The target is a thioredoxin from Actinomycetes, one of a family of small proteins that carry out thiol-disulfide exchange. Its binding site combines a sheet edge, the hydrophobic surface beside it and the helices toward the C-terminus.

Target sequence: MTMTLDNHDETVKDGIVLIDFWAEWCGPCKRFGPVFEKVSAANEDAVFAKVDTEDQQELAAKYGVTSIPTLVIYRDGIPVFGQPGALPESALTDVLGQVRELDMEQTRAQYEEQLKEAGRA

Starting minibinder, 69 residues: QPPNLDPDGNVRAYLEDGKIIVEFLKKIKDDYYEAKVFHLKKSGEYEFLKYAYYEKKDGKYVFLSEEDN

Co-folded model of the target and the binder:
């Protein structure tokens, strides 16, 4: 799906959501795109979203995206992964597997506690 | 540079040696940040690893030092 500043918050709120930050001029993005789409076909229970950083500069800036591609993963509104660079299929599948295995009740409790200690509750 | 996973710039998470690492950043003063660095385990436990210190320049966190506790 195409993610924008307007649909971002509602999209990441529930379930597993992967976000690919990309641009047309980006060679490595064009190589990662097929990997992202292939994994999406094998994981239809998750949302695979793409952010065109040329079109969505404010959203990319809010994430502090300084290089592309950059991959972000949410589960149940909790951001659990974000890394620049194109992942090979095996690494993408591995991190997605780890995200699926998370105990989200505990993960949310710990995330909220640490965010509060950082002064952002 | 890992992206900021909280729109206010306080959370980063990335893969290191097959493990999901999460950093919670707290502004100390001006452009200087202290991060608590954790391993996010399958149980949902954030296992504390270390403190790391960064300077934020041009939207990027530039590593300064770390402190194992």
């Amino acid at each position: 799906m195409t993610m924008t500043l307007d649909n971002h918050d509602e999209t990441v709120k529930d379930g597993i959501v992967l976000i690919d930050f990309w641009a047309e001029w980006c060679g490595p993005c064009k190589r990662f795109g097929p990997v992202f789409e292939k994994v999406s076909a094998a994981n239809e229970d998750a949302v695979f979203a793409k952010v065109d950083t040329e079109d969505q500069q404010e959203l990319a800036a809010k994430y502090g995206v300084t290089s592309i591609p950059t991959l972000v993963i949410y589960r149940d509104g909790i951001p659990v992964f974000g890394q620049p660079g194109a992942l090979p299929e095996s690494a993408l599948t591995d991190v997605l597997g780890q995200v699926r295995e998370l105990d989200m009740e505990q993960t949310r409790a710990q995330y909220e506690e640490q965010l509060k200690e950082a002064g952002r509750a | 540079q890992p992206p900021n996973l909280d729109p206010d710039g306080n959370v980063r998470a990335y893969l290191e040696d097959g493990k999901i690492i999460v950093e919670f950043l707290k502004k100390i003063k001006d452009d200087y940040y202290e991060a608590k660095v954790f391993h996010l385990k399958k149980s949902g436990e954030y296992e504390f690893l270390k403190y790391a210190y960064y300077e934020k320049k041009d939207g990027k966190y530039v590593f300064l030092s770390e402190e194992d506790n």

All structures here are computed, and every outcome reflects a predicted interface, not a measured affinity. Mutations are always in the binder and are made on the incumbent, the best design so far, which is initially the starting sequence.

The first variant is Leu5Asn. Leu5, in the binder's N-terminal loop, lies against target Tyr63, Val72, Pro79, Phe81 and Gly82. Does the mutation hurt or help predicted binding?

Result: It hurts. Asn5 hydrogen-bonds to the backbone of target Phe81 and Gly82, and its own backbone bonds to Tyr74, but it loses Tyr63 and Val72. The new bonds probably cannot repay the cost of putting a polar amide in a greasy pocket.

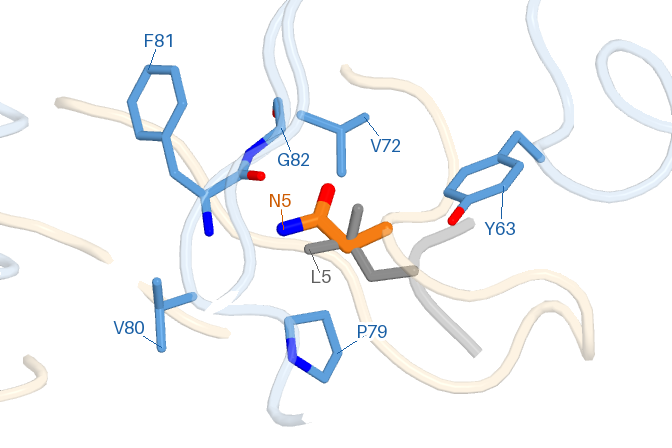
Leu5Asn among target Tyr63, Val72, Pro79 and Phe81, with the old side chain gray, the new one orange and target residues blue. Throughout, dashed lines are the polar contacts of just the one model drawn; the discussion ignores those that don't recur across predictions.

Next comes Pro3Lys/Phe24Tyr/Tyr46Phe. Loop residue Pro3 touches target Tyr63, Thr70, Gly82 and Gln83. On the binder's sheet, Phe24 meets target Tyr111, Gln114 and Leu115, and Tyr46 meets Thr107, Gln110 and Tyr111. Claim: this variant is a better binder than the incumbent. Agree or disagree?

Result: Disagree; it is predicted to bind worse. Lys3 finds no lasting partner, Tyr24 loses target Leu115, and Phe46 trades Thr107 for Gln114. Binder Asn4 also loses its backbone bond to target Tyr63. A loosened N-terminal loop is a plausible cause, but the three mutations cannot be separated.

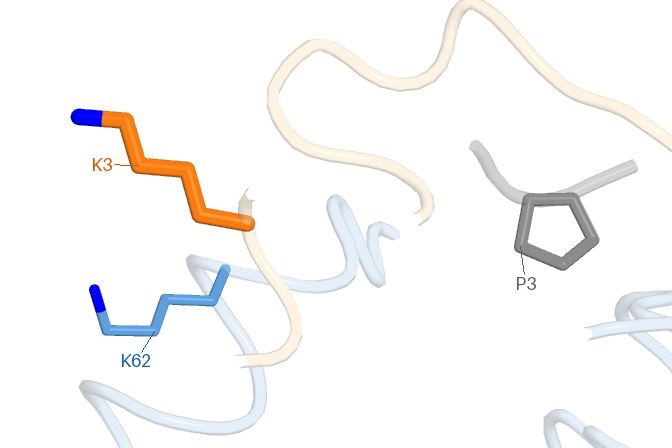
Pro3Lys near target Lys62, with the old binder laid onto the new pose.

Tyr14, in the binder's first strand, rests against target Gln83. Would Tyr14Asp strengthen the binder's grip?

Result: No, the predicted grip is far weaker, and the variant has no reliable docked position. Aspartate removes a broad aromatic surface, adds a charge and suits strands poorly, any of which could unsettle the strand that pairs with the target.

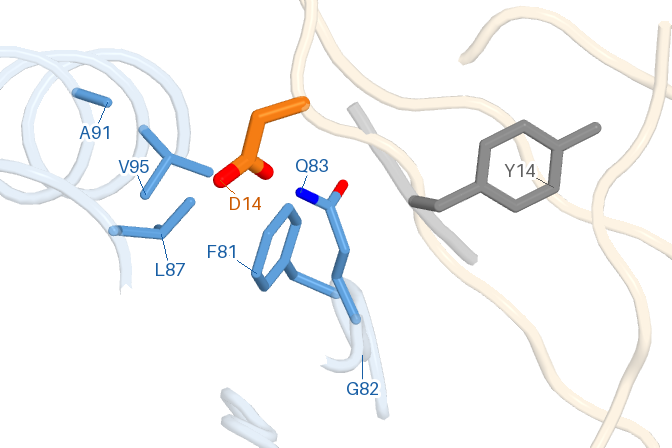
Tyr14Asp laid onto the earlier design's pose, near target Phe81, Gly82 and Gln83.

Lys26, in the second strand, only grazes target Glu117 and Ala118. Does Lys26Leu hurt or help?

Result: Neither; predicted binding is about the same, and the incumbent stays. Leu26 settles against target Ala118 and Ala121, while binder Pro3 loses Gln83. Two alanines at the target's tip probably offer little surface to bury.

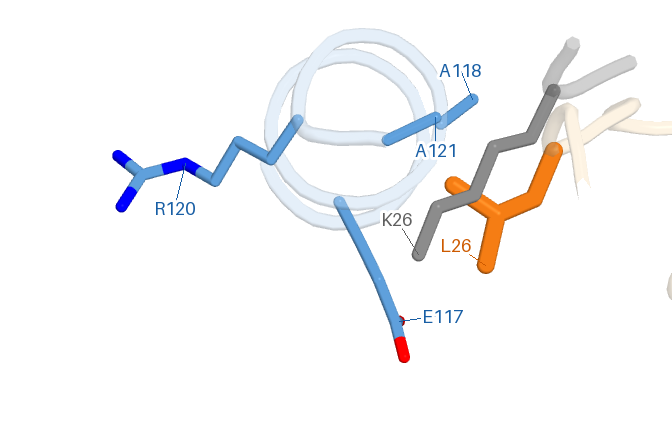
Lys26Leu beside target Glu117, Ala118, Arg120 and Ala121.

Loop residue Asn10 has no regular contact with the target. Claim: the Asn10Asp variant binds better than the incumbent. Agree or disagree?

Result: Disagree; it is predicted to be about equal and is not kept. Asp10 brushes target Arg120 without forming a salt bridge. Opposite charges that meet so loosely, probably surrounded by water, are likely worth little.

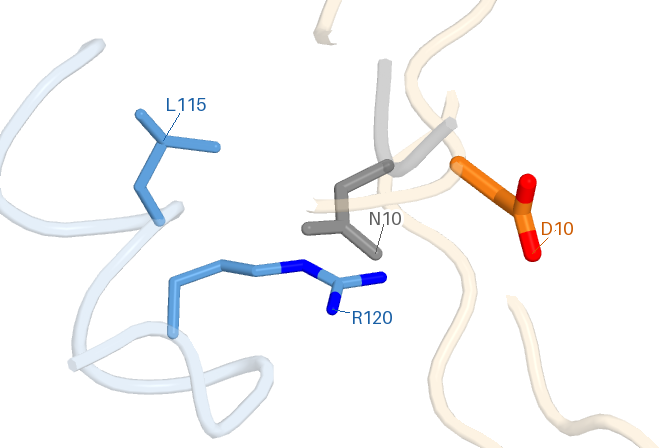
Asn10Asp near target Leu115 and Arg120.

Asn4, in the N-terminal loop, leans on target Tyr63 and shares a backbone-to-backbone hydrogen bond with it. Would Asn4Glu tighten the grip?

Result: No, computed binding stays roughly where it was, so Asn4 remains. Glu4 gives up the packing but keeps the hydrogen bond, which suggests that the main chain matters more here than the side chain.

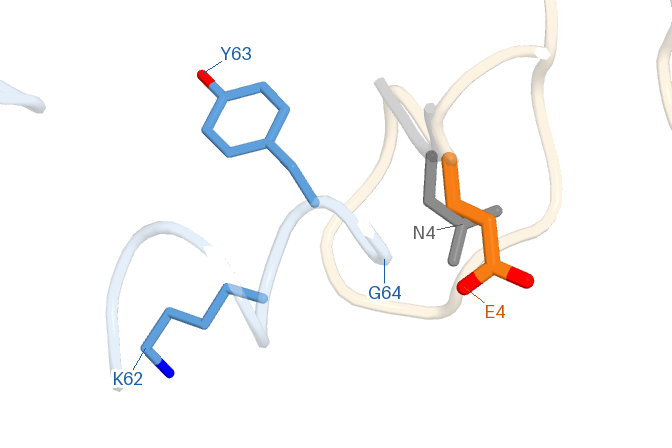
Asn4Glu beside target Lys62, Tyr63 and Gly64.

Pro2, near the start of the same loop, makes glancing contact with target Gly82 and Pro84. Does Pro2Leu hurt or help?

Result: It helps predicted binding, and this variant becomes the incumbent. Leu2 packs against target Gln83. Elsewhere, the backbone of binder Tyr46 gains a hydrogen bond to target Gln110, and binder Ile20 loses Val95. Leucine's longer reach probably lets it cover a part of the sheet edge that proline cannot.

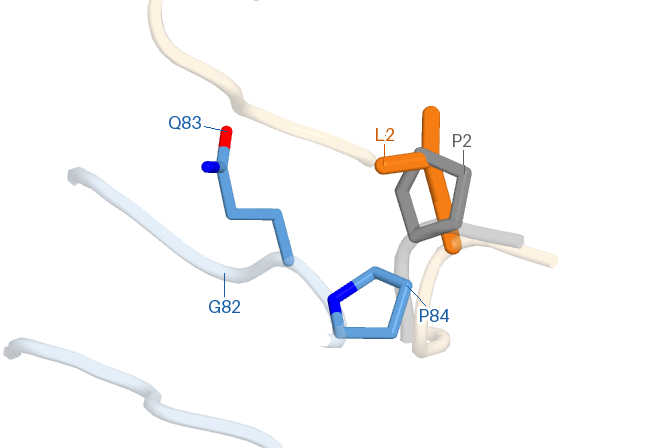
Pro2Leu beside target Gly82, Gln83 and Pro84.

Val62, in the binder's fifth strand, lies away from the target. Claim: Val62Glu makes a better binder than the incumbent. Agree or disagree?

Result: Disagree; the prediction is about level, and the mutation is dropped. Glu62 is also out of contact, which presumably explains the indifference. Binder Lys42 picks up target Gln98, to no evident benefit.

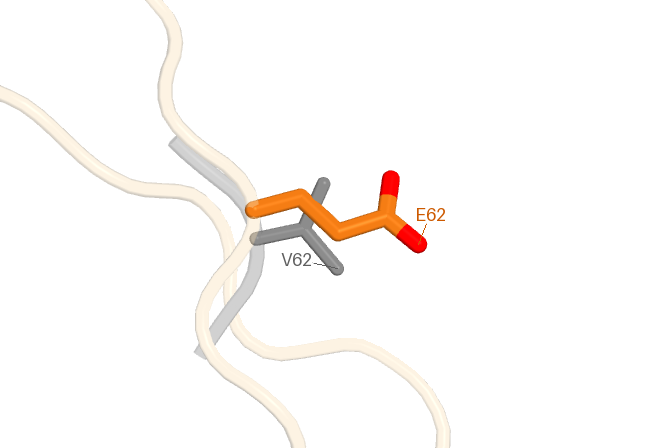
Val62Glu, with no target residue close enough to draw.

Ala13, in the first strand, sits against target Phe81 and forms a backbone-to-backbone hydrogen bond with Gly82. Would Ala13Phe strengthen the grip?

Result: No, it weakens the predicted grip. Phe13 keeps both interactions and adds target Pro79 and Val80. However, binder Leu5 loses Gly82, Leu40 loses Val80 and Tyr46 loses Thr107. The ring probably acts as a wedge, making its own contacts at its neighbours' expense.

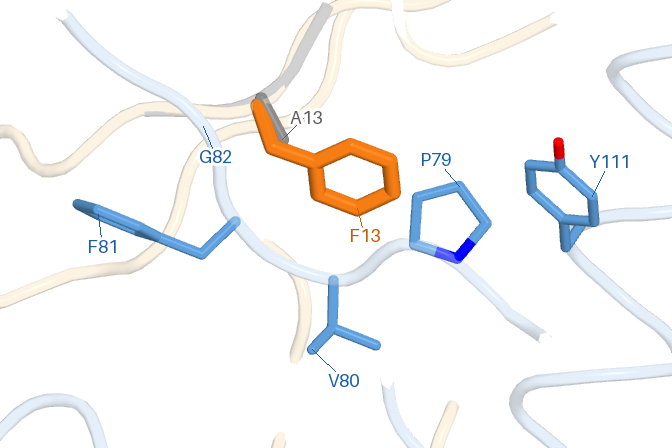
Ala13Phe among target Pro79, Val80, Phe81, Gly82 and Tyr111.

Asp8, in the N-terminal loop, has no consistent partner on the target. Does Asp8Trp hurt or help?

Result: Neither, by the prediction, and Asp8 stays. Trp8 lies against target Arg120. Tryptophan and arginine often pair well, but this arginine is next to the chain end and may be too mobile to give much purchase.

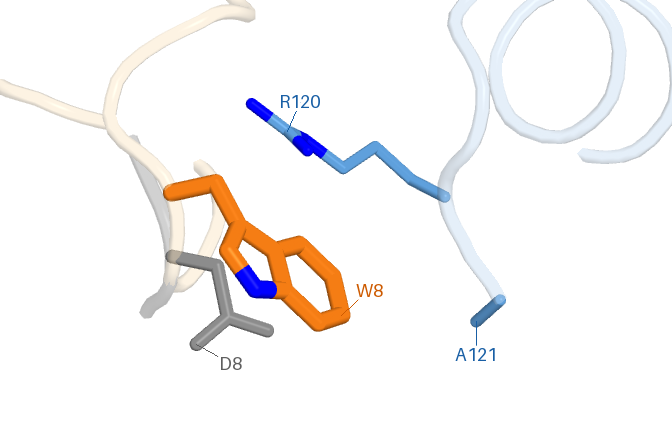
Asp8Trp beside target Arg120 and Ala121.

The next variant is Leu15Gly/Lys26Arg/Glu34Arg. Leu15, in the first strand, touches target Phe81 and Val95, and its backbone hydrogen-bonds to Gln83. Lys26 skims target Glu117 and Ala118, while Glu34, in the third strand, has no steady contact. Claim: this variant outdoes the incumbent. Agree or disagree?

Result: Agree; it is predicted to bind better, and all three mutations are carried forward. Gly15 gives up the packing but retains the bond to target Gln83, Arg26 rests on Ala118, and Arg34 stays clear of the interface. The added positive charge may suit this acidic target, or glycine may let the strand settle, but no single mutation can be credited.

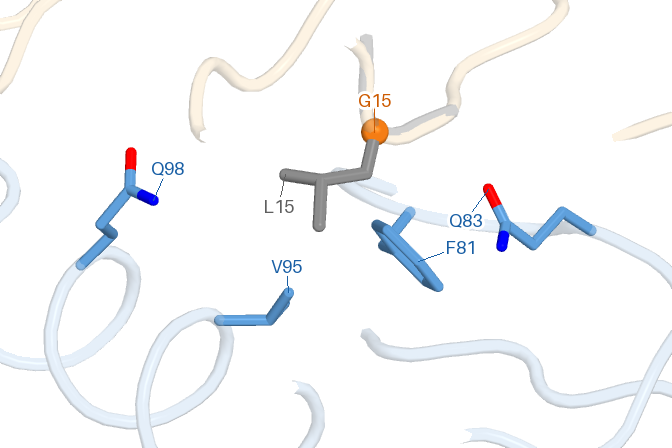
Leu15Gly near target Phe81, Gln83, Val95 and Gln98.

In this new incumbent, Val62 still makes no contact with the target. Would Val62Glu strengthen the grip on this background?

Result: No, predicted binding stays about where it was, and valine is retained. Glu62 again finds no partner, though binder Arg26 gains target Ala121. The position seems to have little bearing on the interface.

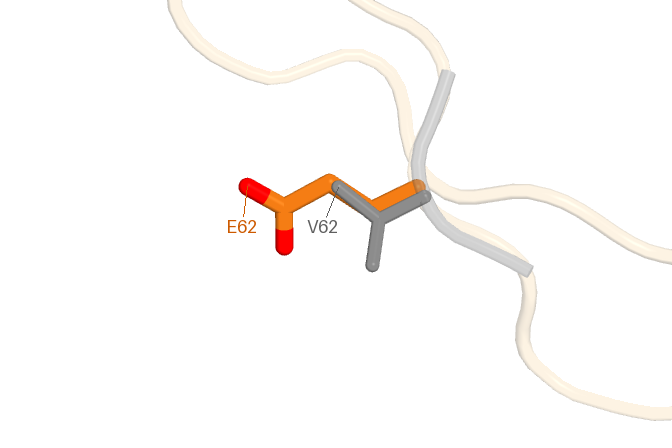
Val62Glu on the newer background, with no target residue within drawing range.

Glu45, in the fourth strand, lightly touches Gln106 and Gln110 on a target helix. Does Glu45His hurt or help?

Result: It hurts predicted binding. His45 both packs against target Gln106 and hydrogen-bonds to it, so the contacts do not explain the decline. An extra hydrogen bond need not mean a better design.

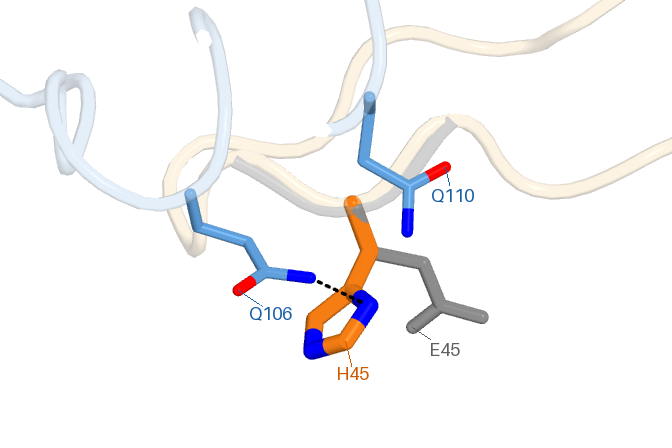
Glu45His beside target Gln106 and Gln110.

Now take Asn4Asp/Ile20Ser/Leu25Ile. Asn4 holds target Tyr63 through packing and a backbone bond. In the second strand, Ile20 lies against target Gln98 and Leu25 just reaches Ala118. Claim: this variant is the better binder. Agree or disagree?

Result: Disagree; it is predicted to bind far worse, and no trustworthy complex emerges. Ile20Ser is a reasonable suspect, since it strips a hydrophobic side chain from the binding face, whereas position 4 has already tolerated an acid. None of the three is tested alone, however.

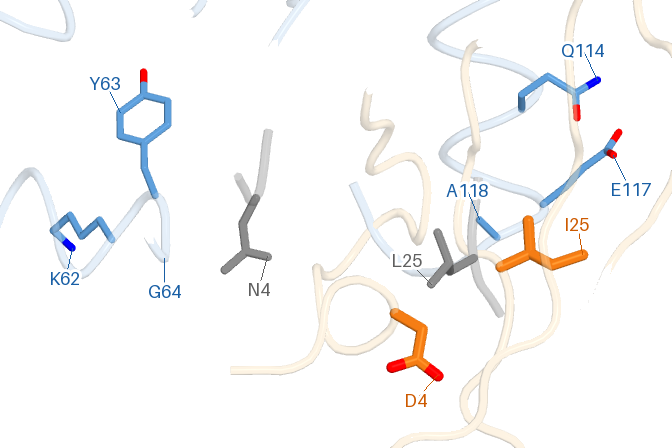
Asn4Asp and Leu25Ile laid onto the earlier design's pose, near target Tyr63 and Ala118 respectively.

Phe24, in the second strand, spans Tyr111, Gln114 and Leu115 on the target's last helix. Would Phe24Val improve the grip?

Result: No, modelled binding is roughly unchanged, and Phe24 stays. Val24 keeps only target Gln114. Other contacts shift: binder Pro3 gains Val72, Asn10 gains Ala118, Tyr46 swaps Thr107 for Gln114, and Leu5 loses Tyr63 and Gly82. The binder may be resettling enough to make up for the missing ring.

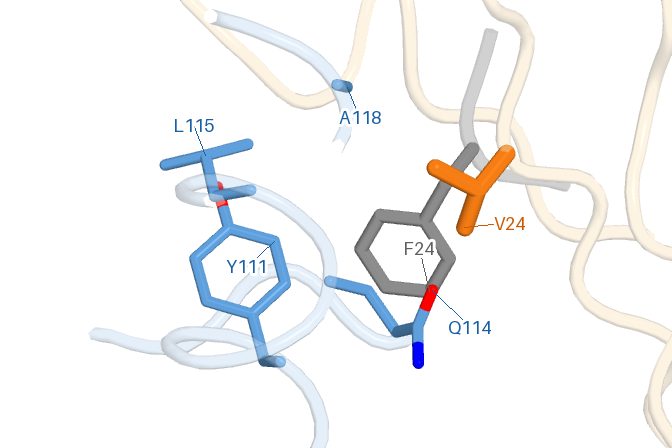
Phe24Val facing target Tyr111, Gln114, Leu115 and Ala118.

Consider Gln1Lys/Leu25Met/Tyr46Leu. The terminal Gln1 brushes target Thr66 and Pro84, and Leu25 brushes Ala118. Tyr46, in the fourth strand, covers target Thr107, Gln110 and Tyr111. Does the combination hurt or help?

Result: It hurts, according to the prediction. Lys1 remains marginal and Met25 is out of contact. Leu46 holds only target Gln110, by packing and a backbone hydrogen bond. Binder Leu5 loses Tyr63 and Val11 loses Tyr111, although Ile20 gains Val95 and Val22 gains Tyr111. Reduced coverage of the helix at position 46 is a plausible cause, but it is not isolated.

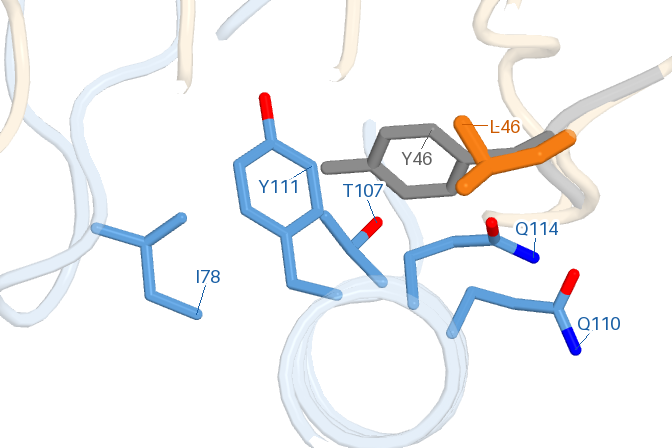
Tyr46Leu near target Thr107, Gln110, Tyr111 and Gln114.

Tyr14 still rests on target Gln83 from the first strand. Claim: Tyr14Val gives a better binder than the incumbent. Agree or disagree?

Result: Disagree; predicted binding is far worse. Val14 still touches target Gln83, and the only contact lost is between binder Ile20 and target Gln98, which hardly explains so large a drop. Valine is uncharged and favors strands, yet fares badly just as aspartate does. The shared problem is probably the loss of tyrosine's large ring, which may also brace the binder's own fold.

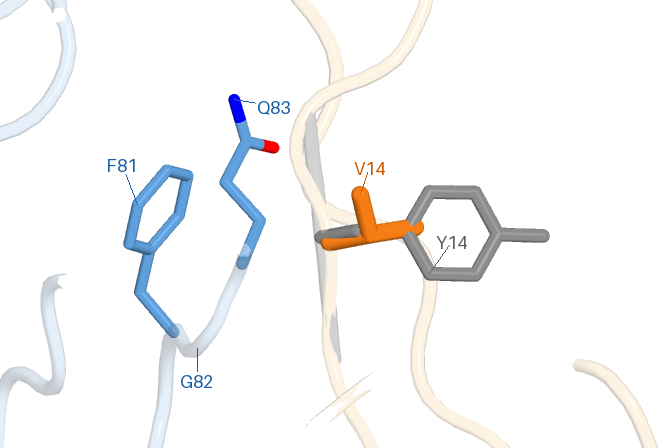
Tyr14Val beside target Phe81, Gly82 and Gln83.

Phe48, in the fourth strand, has no persistent contact with the target. Would Phe48Leu strengthen the grip?

Result: Yes, it strengthens predicted binding, and the variant becomes the incumbent. Leu48 does not reach the target either, so the contacts offer no explanation. An effect on the binder's own packing is possible.

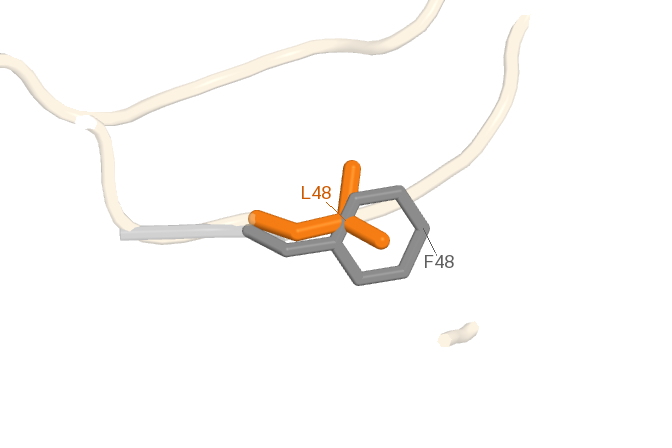
Phe48Leu, with no target residue near enough to show.

In the incumbent's N-terminal loop, Leu5 nestles among target Tyr63, Val72, Pro79 and Gly82. Does Leu5His hurt or help?

Result: It hurts predicted binding by a large margin. His5 touches target Val72, Tyr74 and Pro79, hydrogen-bonds to the backbone of Phe81, and bonds to Tyr74 through its own backbone. It loses Tyr63 and Gly82, and binder Leu2 and Pro3 both lose Gln83. As with asparagine, a polar group in this pocket seems to shift the loop and cost more than its hydrogen bonds return.

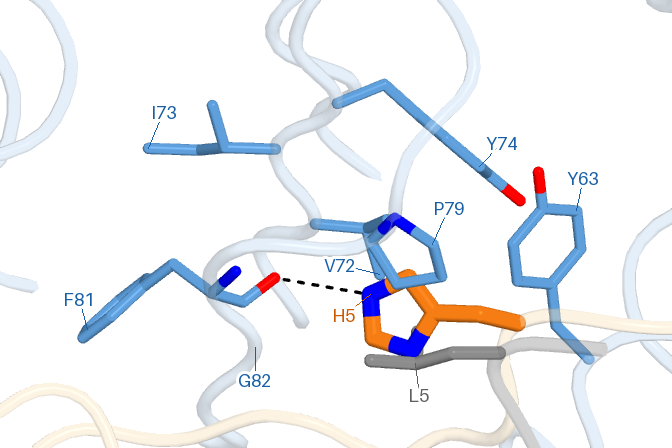
Leu5His among target Tyr63, Val72, Tyr74, Pro79 and Phe81.

The best design overall carries Pro2Leu/Leu15Gly/Lys26Arg/Glu34Arg/Phe48Leu. It is predicted to bind far better than the starting design, with a confidently modelled interface.

Final sequence: QLPNLDPDGNVRAYGEDGKIIVEFLRKIKDDYYRAKVFHLKKSGEYELLKYAYYEKKDGKYVFLSEEDN

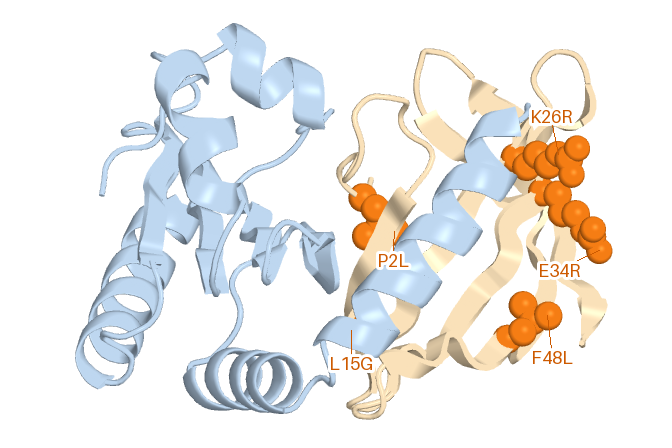
The whole final complex, with the target pale blue, the binder pale orange and side chains that differ from the start as orange spheres.

Against this target, the predictions favor a binder anchored along the sheet edge, with backbone hydrogen bonds from binder positions 4, 13 and 15 to target Tyr63, Gly82 and Gln83. They favor a nonpolar leucine at position 5 in the pocket by target Tyr63, Val72 and Pro79, a small side chain at 13, and tyrosine at 14. Leucine is preferred to proline at position 2, where it reaches target Gln83. Binder Pro3, Ile20 and Tyr46 also look worth keeping, though they are changed only in combinations.

On the target's C-terminal side, the final model places binder Val11, Phe24, Phe38 and Tyr46 along the last helix, Leu40 against target Val80 and Leu102, and Lys36 and Lys42 in salt bridges with target Glu117 and Glu101. Of these, position 24 is shown to tolerate a smaller hydrophobic residue, while 11, 36, 38, 40 and 42 go untested. The predictions give little reward for added contacts at the target's tip, around Arg120 and Ala121, and they argue against a polar group at binder position 5, bulk at 13, a small replacement at 14 and histidine at 45.